# Reading a nanobody interface on thioredoxin

The target, a bacterial thioredoxin: MSNDAIELTTDNFEAEVLESDLPVVVDFWAEWCGPCKALSPLVDELAAEYDGQVKVGKVDIDSNTHLANEHRIQAVPTLIFFHKGHVLRRLTGNVSRSQLEEMFEQLVEVAEEDEA

The starting binder, a nanobody of 124 residues: QVQLVESGGGLVQTGDSLRLSCAASGRTSSIDVMGWFRQAPGKERELVAAIVVGDGITYYADFAKGRFTISRDNAKNMLYLRMSSLKPEDTAVYYCAAKVLYTYGGAVYLRSYWGQGTQVTVSS

Predicted starting complex, target first:
């Protein structure tokens, strides 16, 4: 787990995600999820690469059942992309590095347009 | 398709031990993960411990490590949680859970089944 990705819980989700000044990518995962473990290094790499532009957090769905239910998580991994408290995109399952980079770049572009 | 019934809760004193049981019935051969969750009044339901059916790998919440042990009896379709060194903060309703997993499109989908819960109260 990268030092740049935040552990998200029911207690800090509103402040860290919904009230964030930066766009946020949230990785919903579980210990028993093999594909989640395969995706994790890529998410960590991008969290470091986009530090200061995109906030990245991770939610363990077994430790945060209410939060997972609120976001209707029926499968893992699920990535949800937030800006200004609104969901912009959801991706479920495997994604390639290039697909994920494209989504991160789109978040940066949306955030820059709003600041202009 | 899966029914879960917990038992073994009750009122105990700080430092006591208690064993919870969960009987699974229905389509139990499809269960991939079982676990115990707890919910104290005014708090969120949280994982206590989980066990992967088949290979027996276990996972524990930090508060449970060293005090609680999850185990399963294959022949009886029973899940257990042995709790020792109980503290007042362990007071909660304890739920048995079972997860049926399937993989599609590189994602692991889950269906969760829950018991009705059993109350554990730890007095000081």
């Amino acid at each position: 787990m990268s030092n740049d990705a935040i552990e998200l819980t029911t207690d800090n989700f509103e402040a860290e995600v919904l009230e964030s000044d930066l766009p946020v990518v949230v990785d919903f995962w579980a210990e028993w999820c093999g594909p989640c473990k395969a995706l994790s290094p890529l998410v960590d790499e991008l969290a470091a690469e986009y530090d200061g532009q995109v906030k990245v957090g991770k939610v363990d769905i077994d430790s945060n059942t209410h939060l997972a239910n609120e976001h209707r998580i029926q499968a893992v991994p699920t990535l949800i992309f937030f800006h200004k408290g609104h969901v912009l995109r959801r991706l479920t399952g495997n994604v390639s590095r290039s697909q994920l980079e494209e989504m991160f770049e789109q978040l940066v572009e949306v955030a820059e347009e709003d600041e202009a | 398709q899966v029914q879960l019934v917990e038992s073994g809760g009750g009122l105990v004193q700080t430092g006591d031990s208690l064993r919870l049981s969960c009987a699974a019935s229905g389509r139990t051969s499809s269960i991939d993960v079982m676990g115990w969750f707890r919910q104290a009044p005014g708090k969120e339901r949280e994982l206590v411990a989980a066990i992967v059916v088949g290979d027996g790998i276990t996972y524990y919440a930090d508060f449970a490590k060293g005090r609680f042990t999850i185990s399963r009896d294959n022949a009886k379709n029973m899940l257990y949680l042995r709790m020792s060194s109980l503290k007042p903060e362990d007071t909660a309703v304890y739920y048995c859970a079972a997860k049926v997993l399937y993989t599609y499109g590189g994602a692991v989908y889950l269906r969760s089944y829950w018991g009705q819960g059993t109350q554990v109260t730890v007095s000081s």

## The site

The site centres on the target's W32, in the loop carrying E31 and C33, just before the helix residues P35 and K37. Around it lie the target's I61–L67 stretch, its I73–P77 loop and its T92–N94 segment. Numbering runs sequentially along each chain and follows no antibody scheme. Every structure and outcome here is a computed prediction, and none is a laboratory measurement.

At the start, the binder's V33 in CDR1 and K99, L101, V108 and L110 in CDR3 gather around W32. K99 forms a salt bridge with the target's D62, while V108 and L110 make backbone hydrogen bonds with its V76 and Q74. The binder's Y59, in CDR2, rests on E31, and framework residues F37, E44, R45 and L47 meet the target around D62, T65, H66 and T10.

Replacements always refer to the binder. Each trial is compared with the parent sequence, meaning the best design up to that point.

## CDR3 around the target's W32

In trial 1, with K99Y/L101F, affinity for the target will probably fall sharply. Both original CDR3 side chains lie against W32, and removing the lysine also removes the charge that pairs with D62. The variant has no reliably modelled binding position, so its contacts cannot show which replacement is responsible.

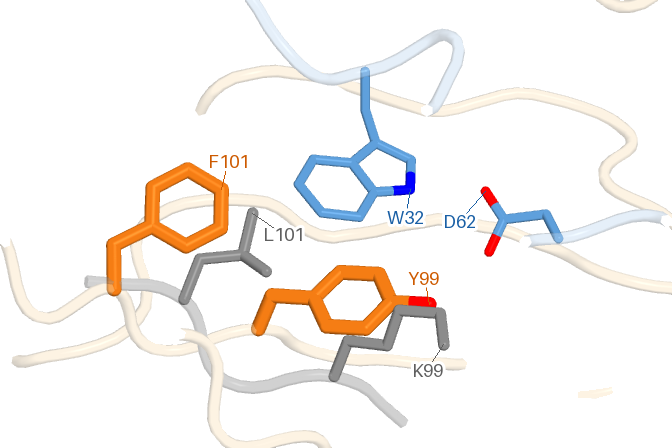
K99Y/L101F beside the target's W32 and D62, with old side chains in gray, new ones in orange and target residues in blue. These views use one predicted model apiece and draw its polar contacts as dashes; the text goes by what most predictions agree on, which may be fewer bonds.

Given L101F/L110F, trial 2 is expected to far surpass the parent sequence in binding. F101 meets the target's W32, as the leucine does. F110 keeps the contacts with W32 and Q74, including the backbone hydrogen bond, and also reaches I61, A75 and V76. The broad, nonpolar ring plausibly fills this hollow better than leucine, although the gain belongs to the pair. Both replacements are carried forward.

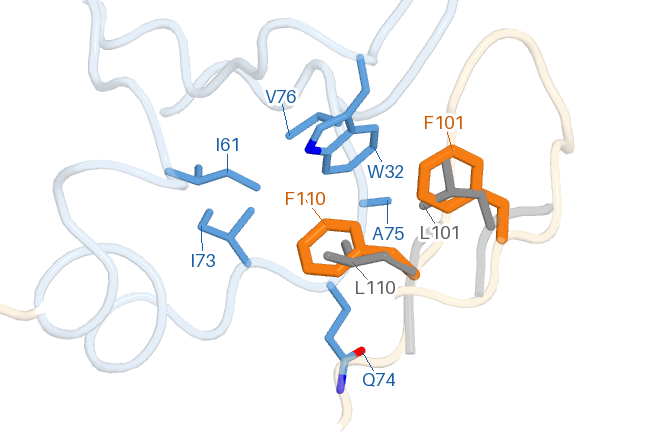
L110F and L101F with the target's W32, I61 and I73–V76.

The predicted outcome of trial 3, G106A/Y109N, is a large loss of binding. In CDR3, G106 only grazes the target, whereas alanine presses against G93 and N94. Position 109 still touches the target's A75, but with a small amide in place of a ring. The binder's neighbouring G105 loses its backbone hydrogen bond to N94, suggesting that even an added methyl group may disturb this turn.

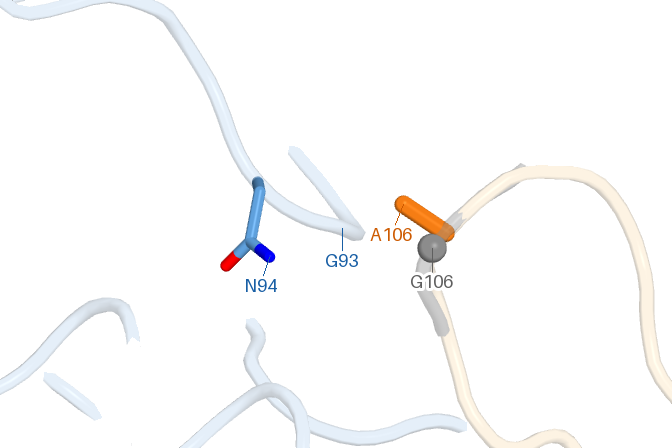
G106A next to the target's G93 and N94.

In silico, the K99Y/T103Y of trial 4 should raise affinity. In the current parent sequence, K99 touches the target's W32 but no longer forms the salt bridge. Tyrosine keeps that contact and hydrogen-bonds to D62, a good match for an aromatic neighbour beside an acidic one. Position 103, also in CDR3, makes no lasting contact before or after. Both replacements are kept. Y99 and F101, which fare badly in trial 1, now belong to an improved design, so their effect seems to depend on other residues, perhaps F110.

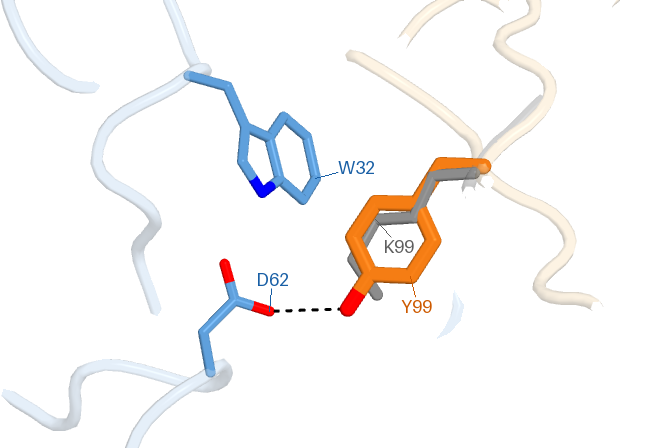
K99Y with the target's W32 and D62.

The G106K/F110Y variant of trial 5 is predicted to engage the target much less strongly than the parent sequence. K106 lies against the target's G93 and N94 and makes a backbone hydrogen bond to N94, while the binder's G105 loses its own. Y110 gains a hydrogen bond to the target's I73 backbone but gives up contact with V76. Apparently these new bonds do not make up for a rearranged turn, a polar group in the hollow, or both.

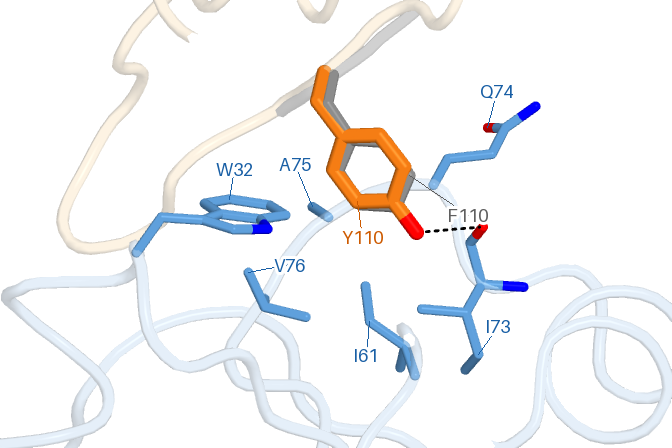
F110Y among the target's W32, I61 and I73–V76.

Trial 6 models F101W/A107T, which appears to impair binding severely. In the parent sequence, F101 rests on the target's W32 and A107 sits by its T92. Both replacements add bulk, and threonine branches close to the backbone. Crowding is possible, but the model finds no dependable arrangement of the complex to check this against.

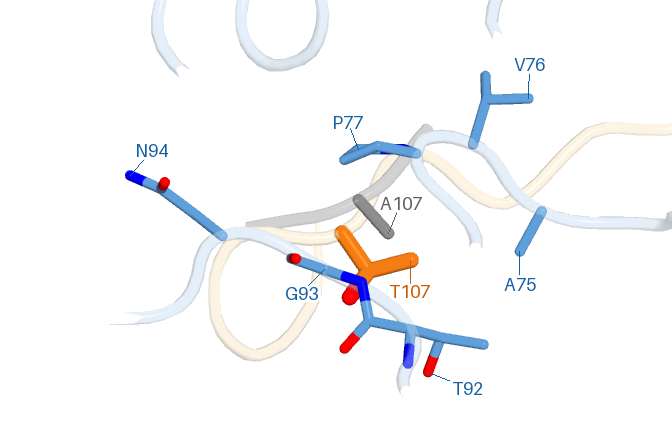
A107T near the target's A75–P77 and T92–N94.

## CDR2 and CDR3 along the target's E31 and N94 loops

With Y59Q/V108I, in trial 7, affinity will probably stay about where it is. In CDR2, glutamine keeps contact with the target's E31, loses W32 and adds a hydrogen bond to D60. In CDR3, I108 preserves valine's contacts with W32 and P35 and its backbone bond to V76, and also touches C33. Meanwhile, the framework residues F37 and E44 lose some contacts. Gains and losses may cancel, and the parent sequence is retained.

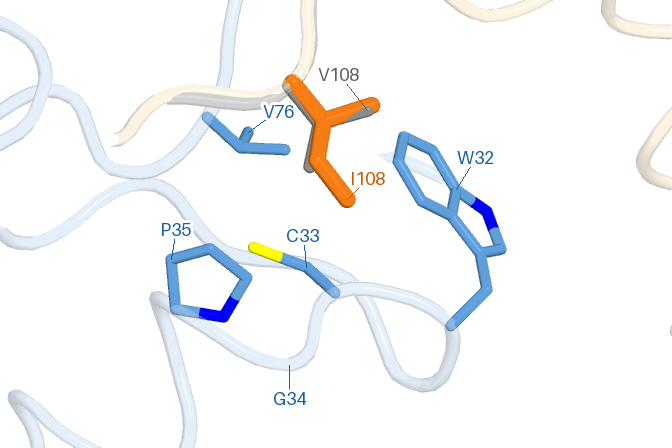
V108I with the target's W32–P35 and V76.

Given G105S/F110L, trial 8 is expected to fall far short of the parent sequence in binding. It alters the glycine that bonds to the target's N94 and removes the ring that reaches I61, A75 and V76. Either could be costly, but the predicted placement is too uncertain to yield new contacts.

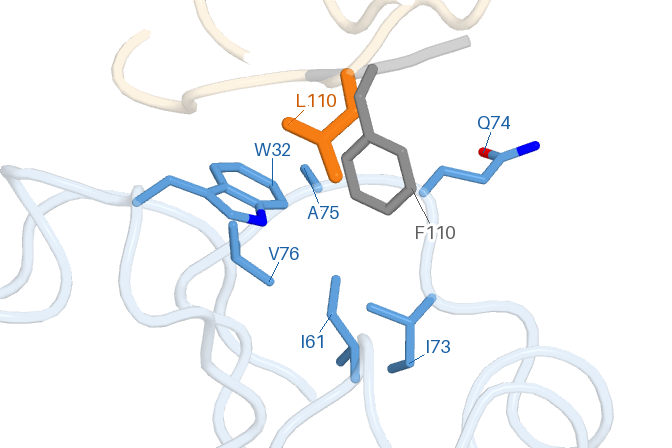
F110L with the target's W32, I61 and I73–V76.

The computed outcome of trial 9, Y59N/G105L, is a loss of binding. N59 still meets the target's E31 but no longer reaches W32. L105 merely brushes G93 and N94, and the backbone hydrogen bond to N94 disappears. Glycine can adopt backbone angles that other residues find difficult, which may be what this bond requires.

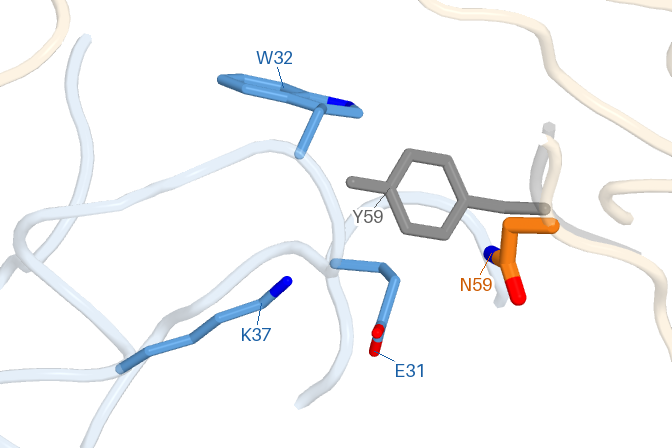
Y59N near the target's E31, W32 and K37.

In silico, the Y59D/Y99E of trial 10 should lower affinity greatly. Both tyrosines lie against the target's W32 in the parent sequence. Their replacements remove those rings and put negative charges at positions facing the target's acidic E31 and D62. Repulsion is a reasonable inference, though no trustworthy complex emerges to support it.

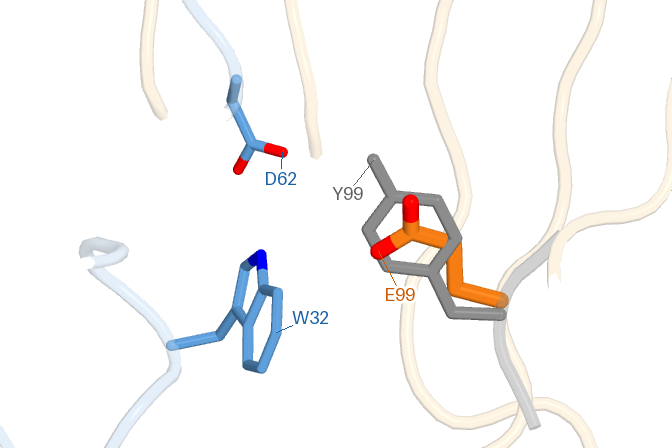
Y99E beside the target's W32 and D62.

The G105S/G106Y variant of trial 11 is predicted to engage the target less strongly than the parent sequence. Y106 leans on the target's N94, and the binder's V108 picks up C33, but S105 only skims the surface and lacks glycine's backbone bond. As in trials 3 and 5, extra contact at position 106 comes with the loss of that bond.

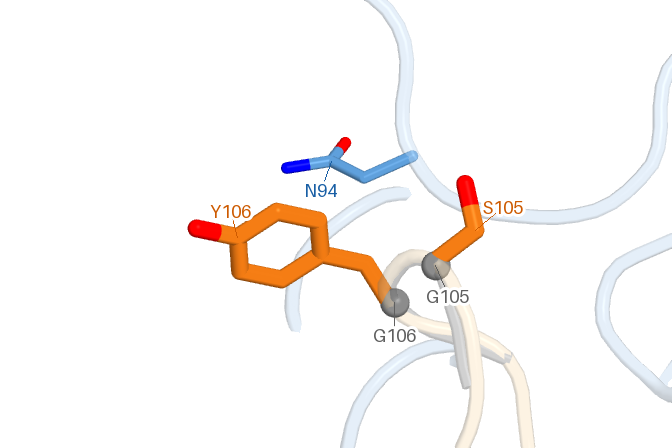
G106Y and G105S beside the target's N94.

## CDR3 between W32 and the target's I73–V76 stretch

Trial 12 models F101L/Y109D, which appears to weaken binding. L101 still touches the target's W32, though the binder's Y59 no longer does. Where Y109 covers the target's A75, aspartate has only glancing contact with Q74 and A75. A short, charged side chain is probably a poor partner for alanine's methyl group, but the smaller residue at 101 may contribute too.

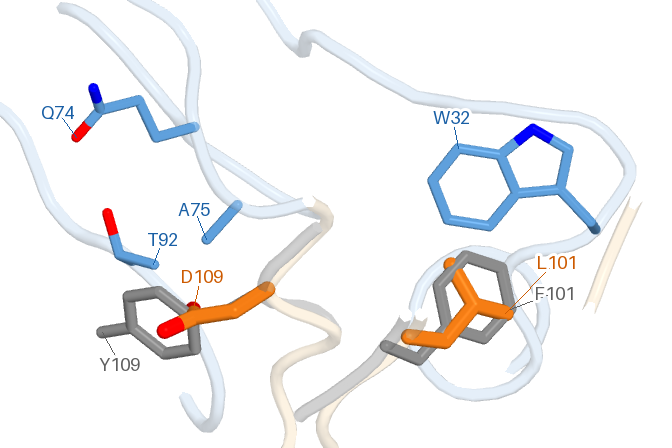
Y109D and F101L with the target's W32, Q74, A75 and T92.

With F101Y/F110L, in trial 13, affinity will probably drop steeply. The binder shifts on the target. Y101 leaves W32 and just grazes P35. L110 moves to W32, C33 and P35, with its backbone bonding to V76 instead of Q74, so it occupies roughly the former place of V108. New contacts, including a hydrogen bond from Y59 to the target's K37, come with losses in the framework. The two phenylalanines may together help hold CDR3 in register.

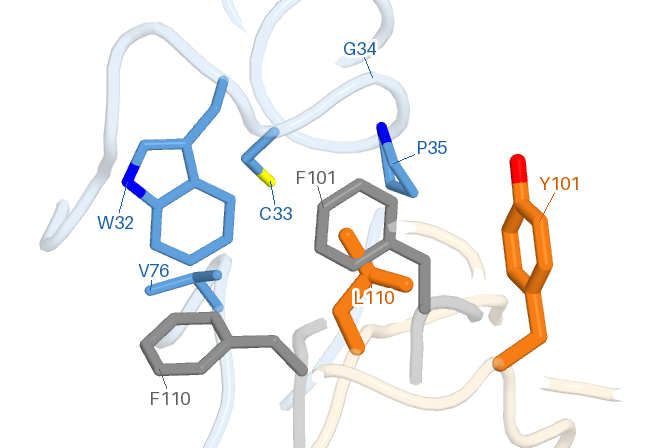
F110L and F101Y with the target's W32–P35 and V76, the old binder laid onto the new pose.

Given F101W/F110Y, trial 14 is expected to bind far more weakly than the parent sequence. W101 remains on the target's W32. Y110 again trades contact with V76 for a hydrogen bond to the I73 backbone. Elsewhere, the binder's Y59 bonds to K37 and its Y103 touches P35, so the contacts alone do not explain so large a loss. The recurrence with Y110 suggests that its hydroxyl is unwelcome, though W101 also appears in another poor variant.

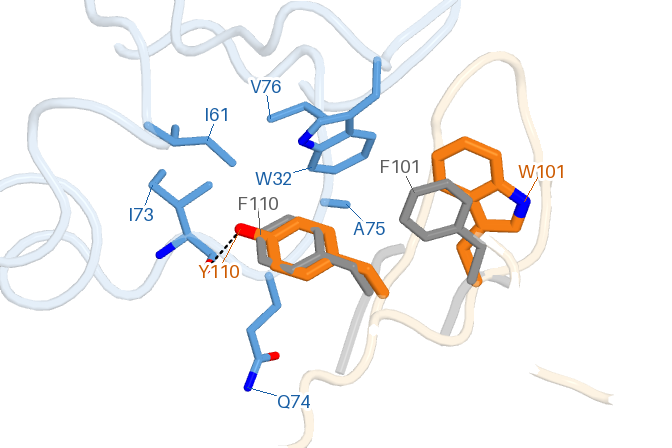
F110Y and F101W with the target's W32, I61 and I73–V76.

## The rim and centre of the CDR surface

The predicted outcome of trial 15, G54S/S112L, is a gain in binding. Neither position 54 in CDR2 nor position 112 in CDR3 holds a steady contact with the target, before or after. The contacts therefore leave the gain unexplained, and an effect on loop shape is only a guess. Both replacements join the parent sequence.

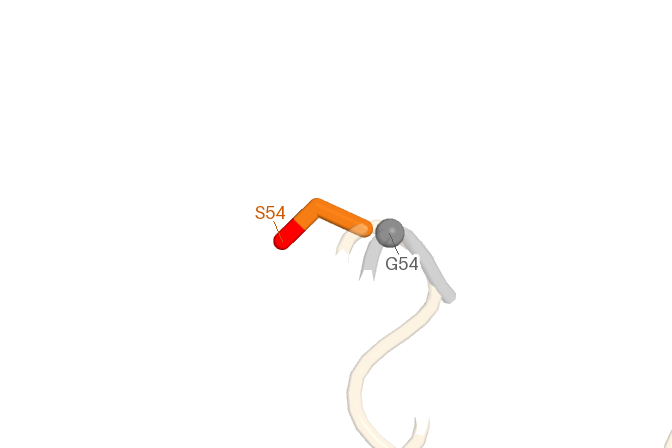
G54S, with no target residue close enough to be drawn.

In silico, the F101M/A107G of trial 16 should lower affinity. Methionine still meets the target's W32, but offers a flexible chain in place of a flat ring. A107 lightly touches A75–P77, T92 and G93, and glycine loses the slight contacts with A75 and T92. Poorer packing or a looser loop could account for the result.

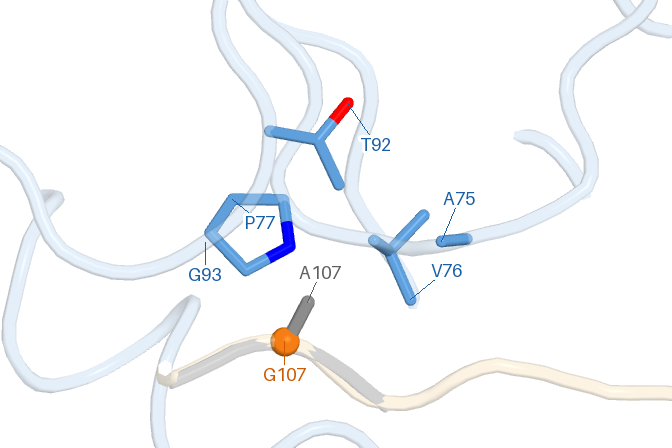
A107G near the target's A75–P77, T92 and G93.

The G105I/Y109W variant of trial 17 is predicted to engage the target far less strongly than the parent sequence. Tryptophan extends position 109 from the target's A75 to Q74 and T92, and the binder's V108 gains C33. However, I105 only brushes T92–N94 and lacks the backbone bond to N94. The loss fits the other replacements of G105, though the larger ring could share the blame.

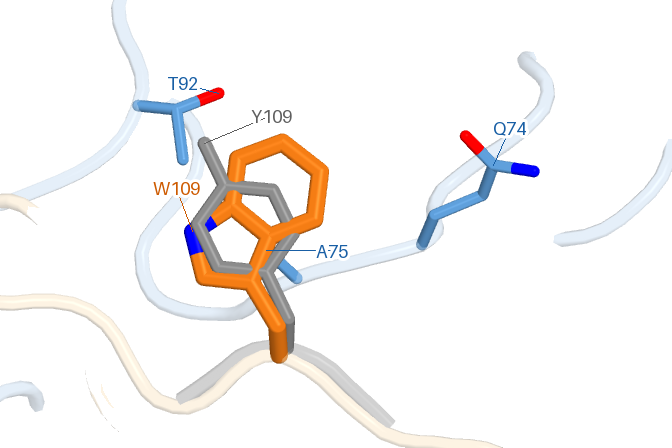
Y109W with the target's Q74, A75 and T92.

Trial 18 models Y59N/F110W, which appears to impair binding heavily. N59 touches the target's E31 but loses tyrosine's hydrogen bond to that backbone and its contact with W32. W110 keeps phenylalanine's neighbours and adds I73, yet the backbone bond to Q74 is gone. The framework's F37 and E44 also lose contacts around the target's N64 and T65. The larger ring may wedge the binder slightly out of place.

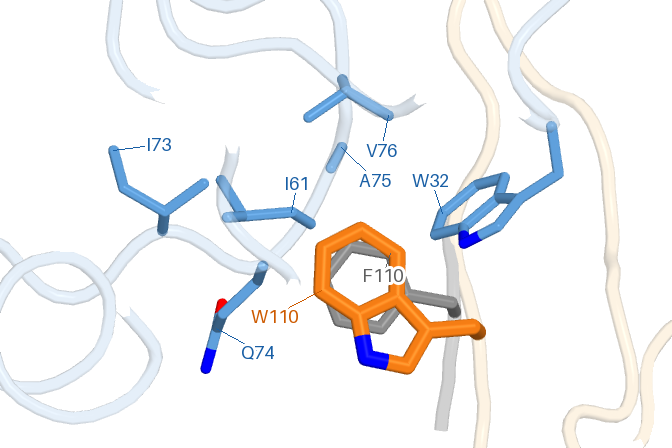
F110W among the target's W32, I61 and I73–V76.

## What thioredoxin asks of a binder

The best design comes from trial 15 and carries G54S/K99Y/L101F/T103Y/L110F/S112L. It is predicted to bind far better than the starting nanobody, with a confidently modelled interface.

Its sequence is: QVQLVESGGGLVQTGDSLRLSCAASGRTSSIDVMGWFRQAPGKERELVAAIVVSDGITYYADFAKGRFTISRDNAKNMLYLRMSSLKPEDTAVYYCAAYVFYYYGGAVYFRLYWGQGTQVTVSS

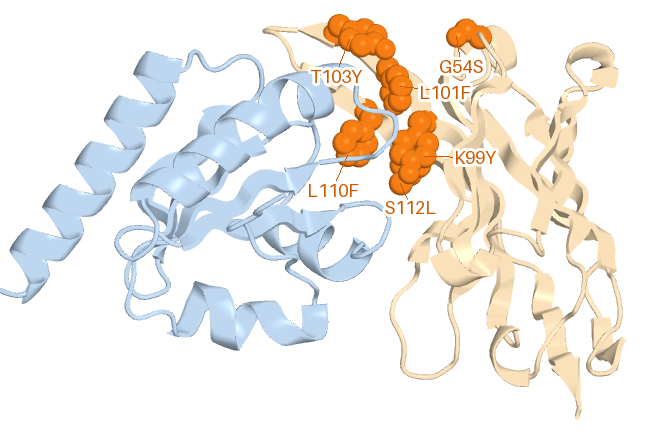
The whole final complex, with the target in pale blue, the binder in pale orange and side chains that differ from the start as orange spheres.

The predictions favor surrounding the target's W32 with nonpolar and aromatic side chains, here the binder's V33, Y59, Y99, F101, V108 and F110. Phenylalanine is preferred at 101, and at 110 it reaches I61, A75 and V76 while keeping the backbone bond to Q74. Tyrosine at 99, in the company of F110, serves both W32 and D62. Position 109 does best as tyrosine over A75, and 108 suits a branched nonpolar residue whose backbone bonds to V76. The Y59Q/V108I pair seems tolerated.

The modelled interface also rests on glycines at 105 and 106, with G105 bonding to the target's N94, and on a small alanine at 107. Framework residues F37, E44, R45 and L47 hold the target's D62–H66 stretch and T10. S54, Y103 and L112 accompany predicted gains without an evident role in contact.

Since every trial pairs two replacements, these preferences are inferences. The predictions argue against side chains on the glycine turn, acidic residues at 59, 99 or 109, and leucine, tyrosine or tryptophan in place of F110. They give little reward for extra contacts that come at the expense of the existing backbone hydrogen bonds.